# Design review: a nanobody against a DUF2249 domain-containing protein

The target is a bacterial DUF2249 domain-containing protein.

Target sequence: MELDVREIPPRERHPRIFALFDALKPGEGFVLVNDHDPKPLYYQFQAERPGQVDWTYLEEGPSVWRVRIGKR

Starting nanobody, numbered sequentially along the chain: QVQLVETGGGLVQPGGSLRLSCAASGFTLGNGMAGWARQVPGKGLEWVSRIYSDGDLAYQDSVKGRFTISRDNAKSTVYLQMNSLKPEDTAVYYCAKLIEEGGIIRFLWGQGTQVTVSS

Modelled complex:
Amino acid sequence: MELDVREIPPRERHPRIFALFDALKPGEGFVLVNDHDPKPLYYQFQAERPGQVDWTYLEEGPSVWRVRIGKR
Amino acid sequence: QVQLVETGGGLVQPGGSLRLSCAASGFTLGNGMAGWARQVPGKGLEWVSRIYSDGDLAYQDSVKGRFTISRDNAKSTVYLQMNSLKPEDTAVYYCAKLIEEGGIIRFLWGQGTQVTVSS
């Protein structure tokens, strides 16, 4: 189950990612597909959803980045 | 063409009620996740209520006990019954449906319906 944000304008990406994450039940997750390292998003999740997020890099560039984002 | 169409918004006095409807067009709503989010002026988009494929419901704390989400699969429609409305509920309300095709997911959003709670 993948959310691919590469064709989404950059300023809309984080709100759409958070909308999906917030709609997940505990134990659910998705794979984010991005065109660069989503490290800024990781820090935003730590700040705004502390203790709720599992984060696992699956593919680390250079052109395609895949991260599994799980809800605890 | 696949779309969600919201109706039922309007102007209502504090303490009043409204029922929002979200009709799926060009597809059947099915048993996947659907919900209502709202855009309050000066704030971001926030979930108000969700209904899940297993029938579970979720509500924002501020609307618990006042709002009720339901789904009528025969009519491909999701409803939001809003009772005891407060000025703080003033927002544009959007219907959303989680779409999954070929392992790819996205939300389909409606165009929104204005709800205004004011004396």

Every structure and every verdict on binding here comes from prediction, not measurement.

## Step 1: N31D and I104R

The binder's N31, in CDR1, has no lasting contact with the target, while I104, in CDR3, rests against target E2. With both replaced, predicted affinity increases, and the pair is carried forward.

D31 makes no stable contact either. R104 lies against target D4 and forms a salt bridge with it, despite coming near the positive charge of target R6. The bridge is a plausible source of the gain, but this step does not separate the two substitutions.

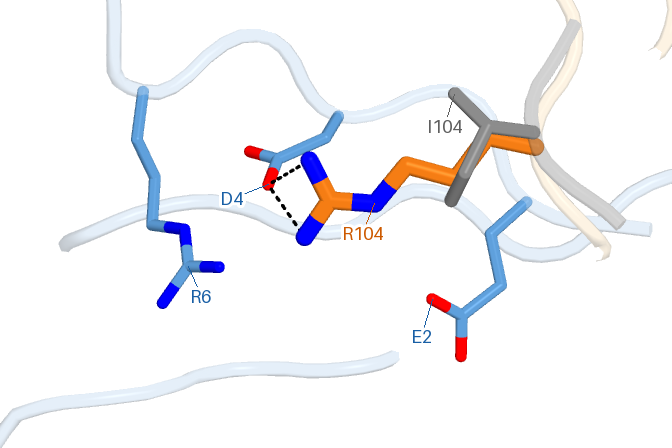
I104R beside target E2, D4 and R6, with the old side chain gray, the new one orange and target residues blue. In every panel, a dashed line is a polar contact in that particular model; only those that persist from model to model count as bonds in the text.

## Step 2: Y52Q and D54A

In CDR2, Y52 hydrogen-bonds to the backbone of target A23 and leans on target K25, while D54 forms a salt bridge with that same lysine. The predicted effect is strongly negative, and neither substitution is kept.

The variant cannot be placed reliably on the target. Removing both an aromatic ring and a negative charge probably undoes the hold on K25, though the share of each is unknown.

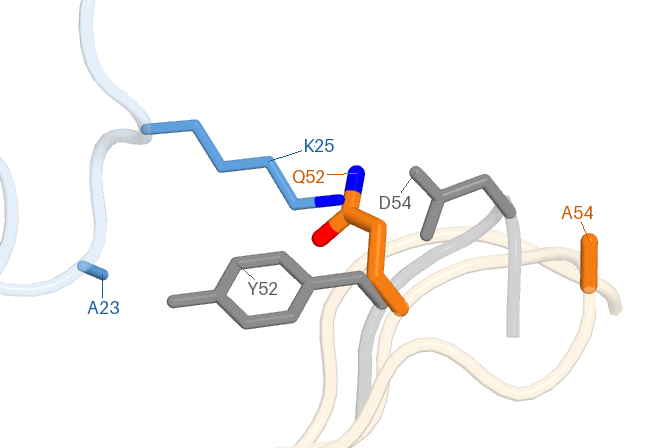
Y52Q and D54A overlaid on the earlier design's pose, with target A23 and K25.

## Step 3: D54Y and I105F

Binder D54 pairs with target K25. In CDR3, I105 nestles among target M1, L3 and L20 and makes a backbone hydrogen bond to E2. Predicted affinity decreases sharply relative to the best design so far, and the pair is dropped.

No dependable binding mode emerges. Tyrosine lacks the aspartate's charge, and phenylalanine may be too bulky for the hydrophobic patch that holds isoleucine. Either could account for the loss.

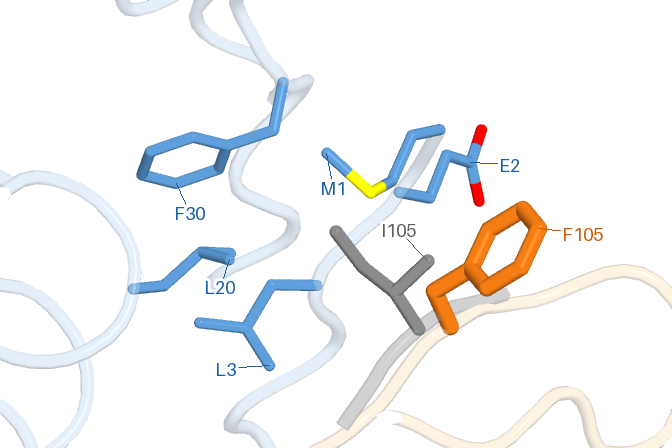
I105F with target M1, E2, L3, L20 and F30.

## Step 4: D54Q

Binder D54, the salt-bridge partner of target K25, now changes alone. The result is a large decrease in predicted affinity, so aspartate stays.

The binder's position is again uncertain. Glutamine can form hydrogen bonds but is neutral and longer, which suggests that this site needs a short, negatively charged side chain. Losing D54 could also be enough to explain steps 2 and 3.

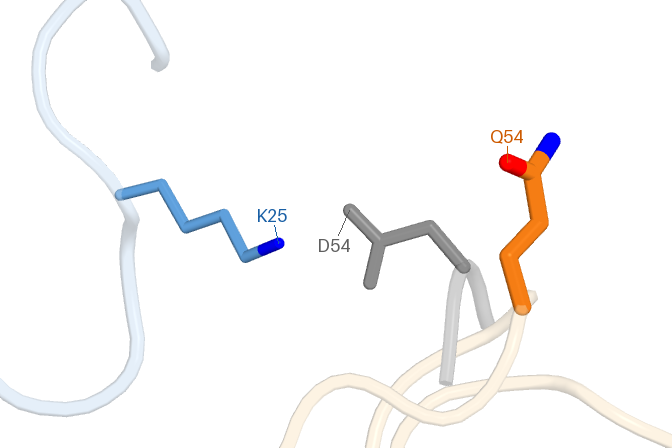
D54Q overlaid on the earlier design's pose, with target K25.

## Step 5: E100R and F107L

In CDR3, E100 only grazes target M1, and F107 lies against L20 and A23 on the target's helix. The predicted effect is strongly positive, and both substitutions join the best design so far.

R100 rests on M1 and forms a salt bridge with target E28. L107 contacts target A19 and L20, and binder I105 gains packing against target E2. The charge reversal likely suits the acidic E28, and leucine may fit the helix better than a rigid ring, but neither can be credited alone.

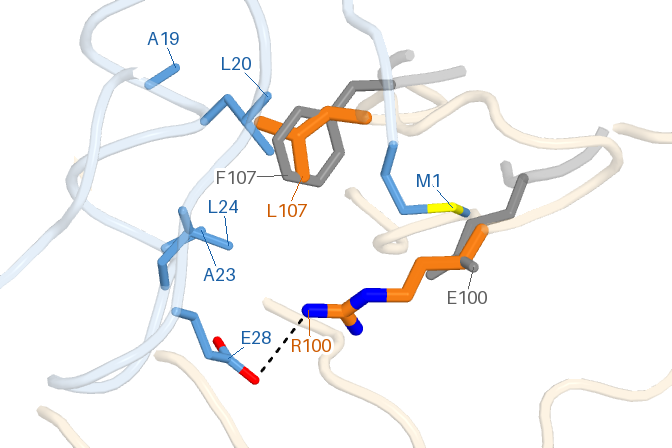
F107L and E100R with target M1, A19, L20, A23, L24 and E28.

## Step 6: G103R

G103, in CDR3, hydrogen-bonds to target E2, backbone to backbone. With arginine here, predicted affinity decreases, and glycine is retained.

R103 keeps that bond and adds a salt bridge to E2, while binder R104 settles against target D4, near the like-charged R6. However, binder R100 loses its bridge to target E28, and I105 loses contact with target L20. The loop appears to rearrange, giving up more than the new charge pair returns.

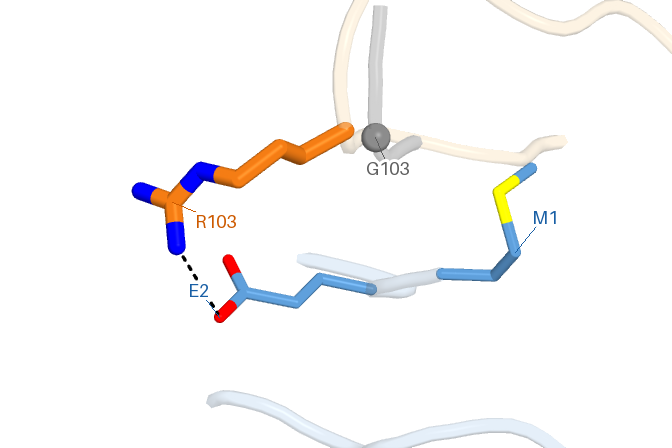
G103R with target M1 and E2.

## Step 7: R104I

In the best design so far, binder R104 no longer bridges to target D4 and only brushes M1 and E2. Restoring the starting isoleucine leaves predicted affinity about the same, and R104 stays.

I104 has equally faint contact with those residues. Whatever arginine contributes in step 1, it seems to matter little in this version of the loop.

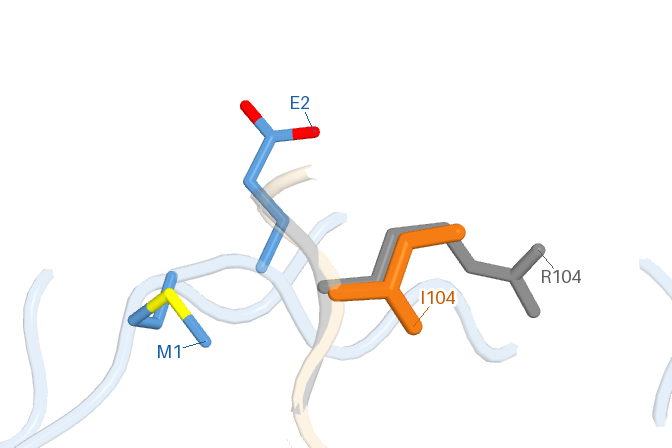
R104I with target M1 and E2.

## Step 8: Y52L and G103R

Binder Y52 engages the target's A23 backbone and K25, and binder G103 bonds to the backbone of target E2. Together the substitutions have a strongly negative predicted effect and are set aside.

The modelled complex is too uncertain to show new contacts. Because G103R alone costs less, Y52L probably adds to the damage: leucine has neither a flat ring nor a side-chain hydrogen-bond donor.

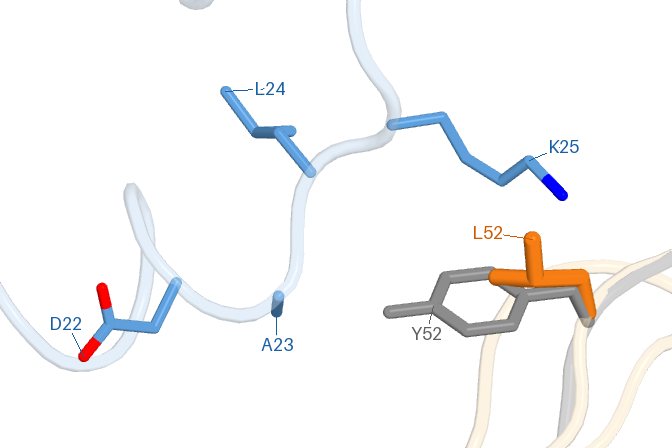
Y52L overlaid on the earlier design's pose, with target D22, A23, L24 and K25.

## Step 9: R50Y and Y52F

In CDR2, R50 sits against target A23, while Y52 bonds to that residue's backbone and touches target K25. Predicted affinity decreases steeply, and both original residues remain.

The variant finds no well-defined position. Phenylalanine keeps the ring but lacks the hydroxyl, so a lost hydrogen bond is one possible cause. A rigid tyrosine fitting poorly at position 50 is another.

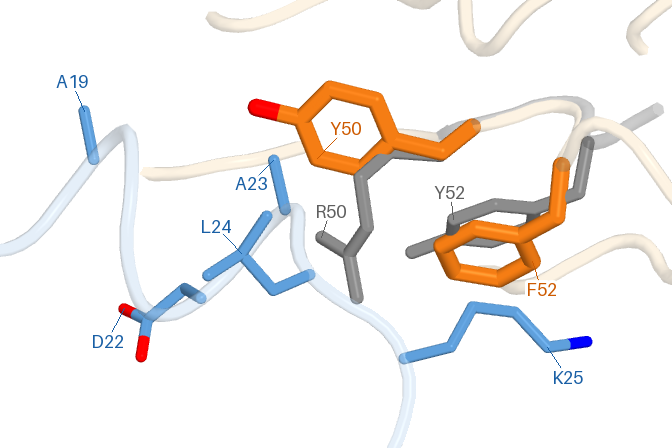
Y52F and R50Y overlaid on the earlier design's pose, with target A19, D22, A23, L24 and K25.

## Step 10: G103K and I105L

Binder G103 and I105 both make backbone hydrogen bonds with target E2, and I105 also fits against target M1, E2 and L20. A large decrease in predicted affinity follows, and the pair is dropped.

Both backbone bonds survive, but L105 keeps only the packing with M1, and the bridge from binder R100 to target E28 disappears. The resemblance to step 6 suggests that a long, basic side chain at 103 disturbs the loop. Leucine's different branching may add to the loss.

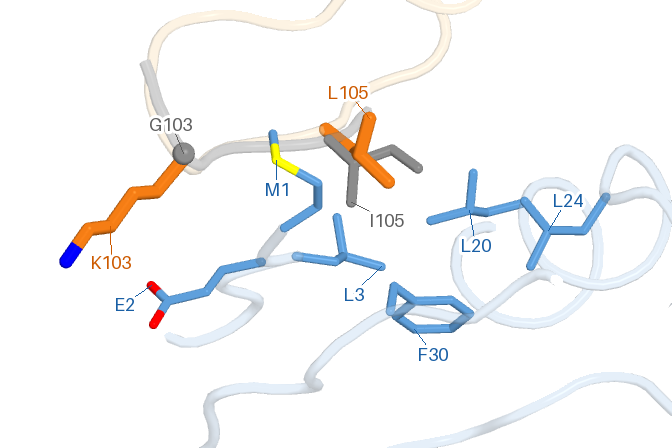
I105L and G103K with target M1, E2, L3, L20, L24 and F30.

## Step 11: R106D

R106, in CDR3, makes only glancing contact with target L3. Reversing its charge has a positive predicted effect, and D106 enters the best design so far.

The aspartate sits against L3 and forms a salt bridge with target R16. As the only substitution, it earns the credit, probably because it offers R16 an opposite charge in place of a like one.

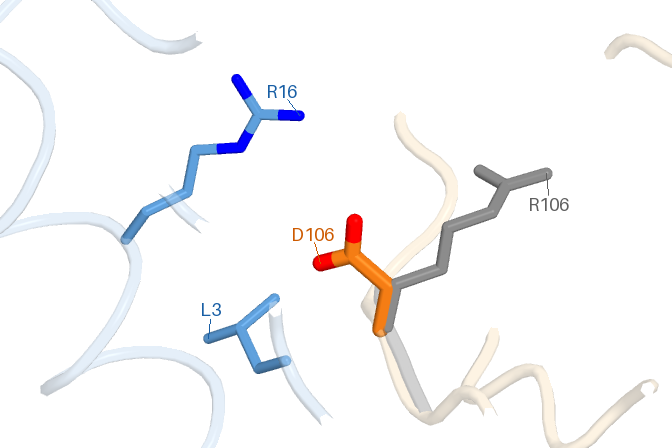
R106D with target L3 and R16.

## Step 12: R104I

With D106 in place, binder R104 still just skims target M1 and E2. The predicted effect of isoleucine is essentially neutral, so arginine is retained.

I104 is no more engaged than R104. In agreement with step 7, this side chain seems to contribute little, although its neighbours in the loop hold the target.

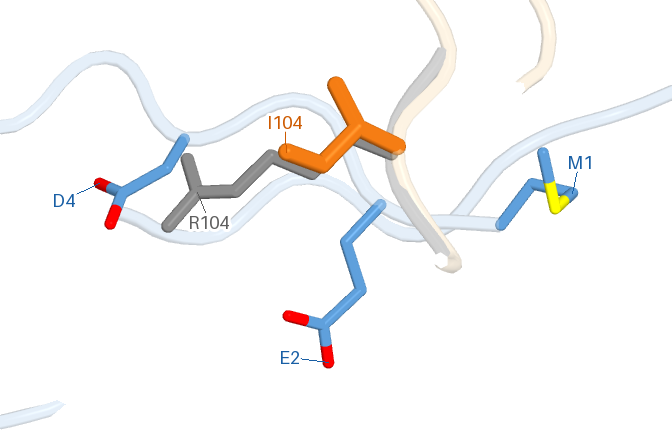
R104I with target M1, E2 and D4.

## Step 13: R50W and Y52P

Binder R50 touches target A23, and binder Y52 spans the A23 backbone and target K25. Predicted affinity decreases greatly, and neither substitution is carried forward.

There is no trustworthy arrangement to inspect. Proline removes the aromatic ring and hydroxyl and may distort CDR2, while tryptophan may crowd the target's helix. Their effects cannot be separated.

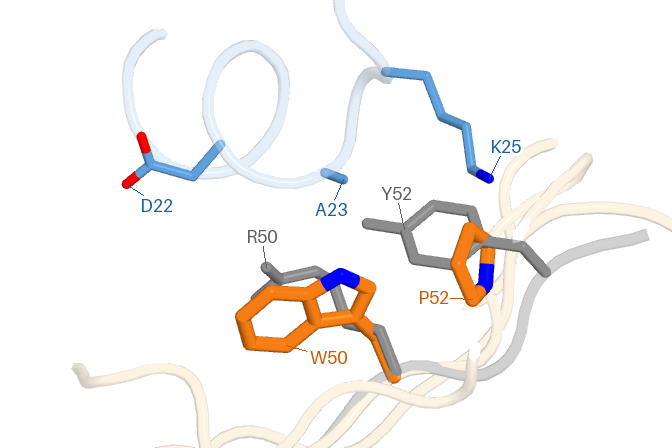
R50W and Y52P overlaid on the earlier design's pose, with target D22, A23 and K25.

## Step 14: Y52W

Binder Y52, which bonds to the backbone of target A23 and lies along K25, now changes alone. Predicted affinity holds roughly level, and tyrosine stays.

W52 preserves both interactions and also presses against A23. Nearby, binder framework residue W47 exchanges its hydrogen bond to target A19 and its contact with A23 for packing against A19 and D22. Binder R50 trades its A23 contact for a hydrogen bond to the D22 backbone. These shifts seem to balance, suggesting that position 52 accepts an aromatic ring bearing a hydrogen-bond donor.

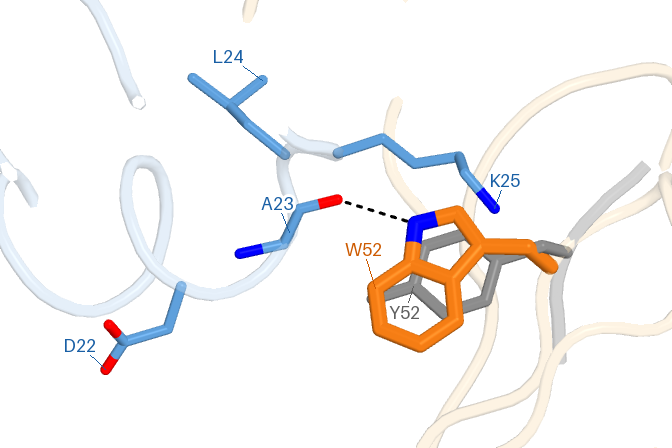
Y52W with target D22, A23, L24 and K25.

## Step 15: M33W and G103P

M33, in CDR1, rests on target A23, and binder G103 pairs with the backbone of target E2. The predicted effect is large and negative, so the pair is discarded.

The binding geometry is unresolved. Proline restricts the backbone and lacks an amide hydrogen, which could break the pairing with E2. Tryptophan may also be too large for the methionine's space.

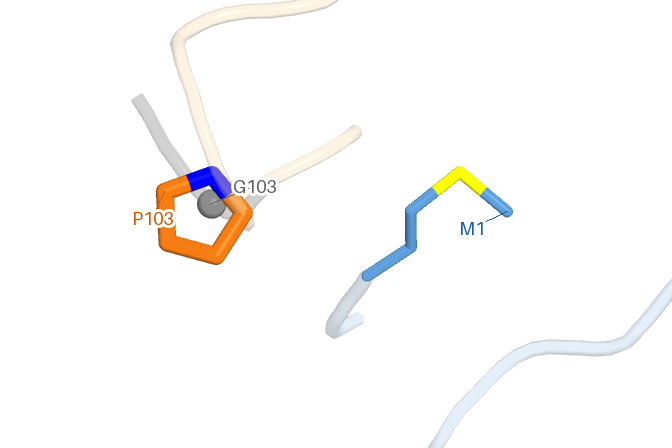
G103P with target M1.

## Step 16: L98K

L98, in CDR3, is only just in reach of target L20 and L24. Lysine decreases predicted affinity, and leucine is kept.

K98 forms a salt bridge with target E28, and binder Y52 gains packing against target A23, but binder R100 loses its own bridge to E28. The lysine seems to displace an existing partner while bringing a charge close to hydrophobic residues.

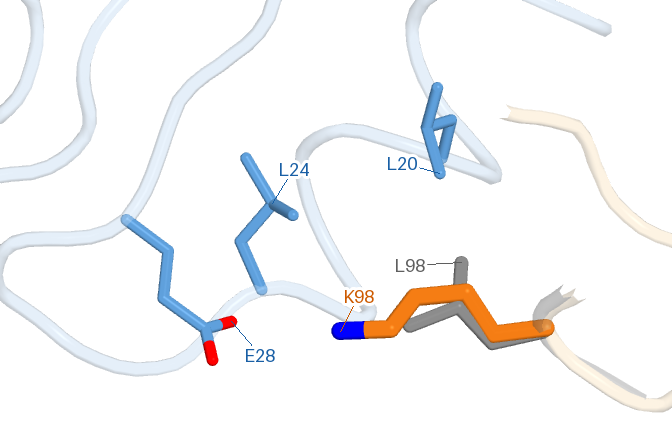
L98K with target L20, L24 and E28.

## The design with N31D, E100R, I104R, R106D and F107L

The best design overall is the one from step 11. Its interface is modelled with confidence, and its predicted affinity is far above that of the start.

Final sequence: QVQLVETGGGLVQPGGSLRLSCAASGFTLGDGMAGWARQVPGKGLEWVSRIYSDGDLAYQDSVKGRFTISRDNAKSTVYLQMNSLKPEDTAVYYCAKLIREGGRIDLLWGQGTQVTVSS

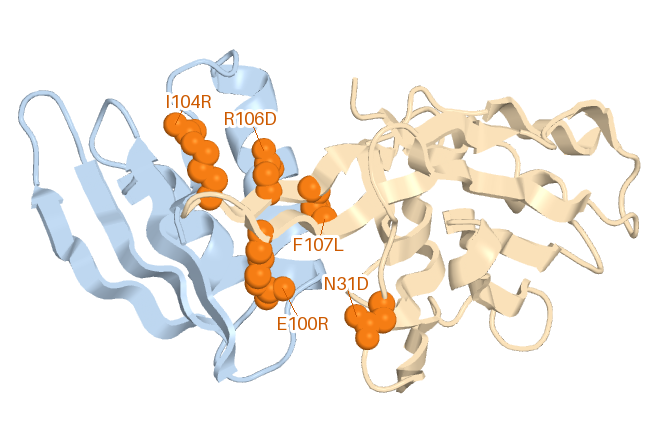
The whole final complex, with the target pale blue, the binder pale orange and side chains that differ from the start as orange spheres.

## What this target wants from a binder

Around target A23 and K25, the predictions favor aspartate at binder position 54 and an aromatic hydrogen-bond donor, tyrosine or tryptophan, at 52. Binder D56 also pairs with K25, and M33, W47 and R50 surround A23, though none of these is varied alone.

In CDR3, they favor G103 and I105 bonding to the backbone of target E2, with the aliphatic side chains of I105 and L107 covering target L20. Charges do best when they complement the target: a negative one at 106 for R16 and, on less direct evidence, a positive one at 100 for E28. Position 104 accepts arginine or isoleucine in the final loop.

The predictions argue against neutralizing binder D54, putting a long basic residue at 103, or adding a rival partner for target E28 at 98. Stripping the ring or donor from 52, placing aromatics at 33, 50 or 105, and using proline at 103 or leucine at 105 also fare badly, although only tested in pairs. A new salt bridge is not favored when it costs contacts the loop already makes.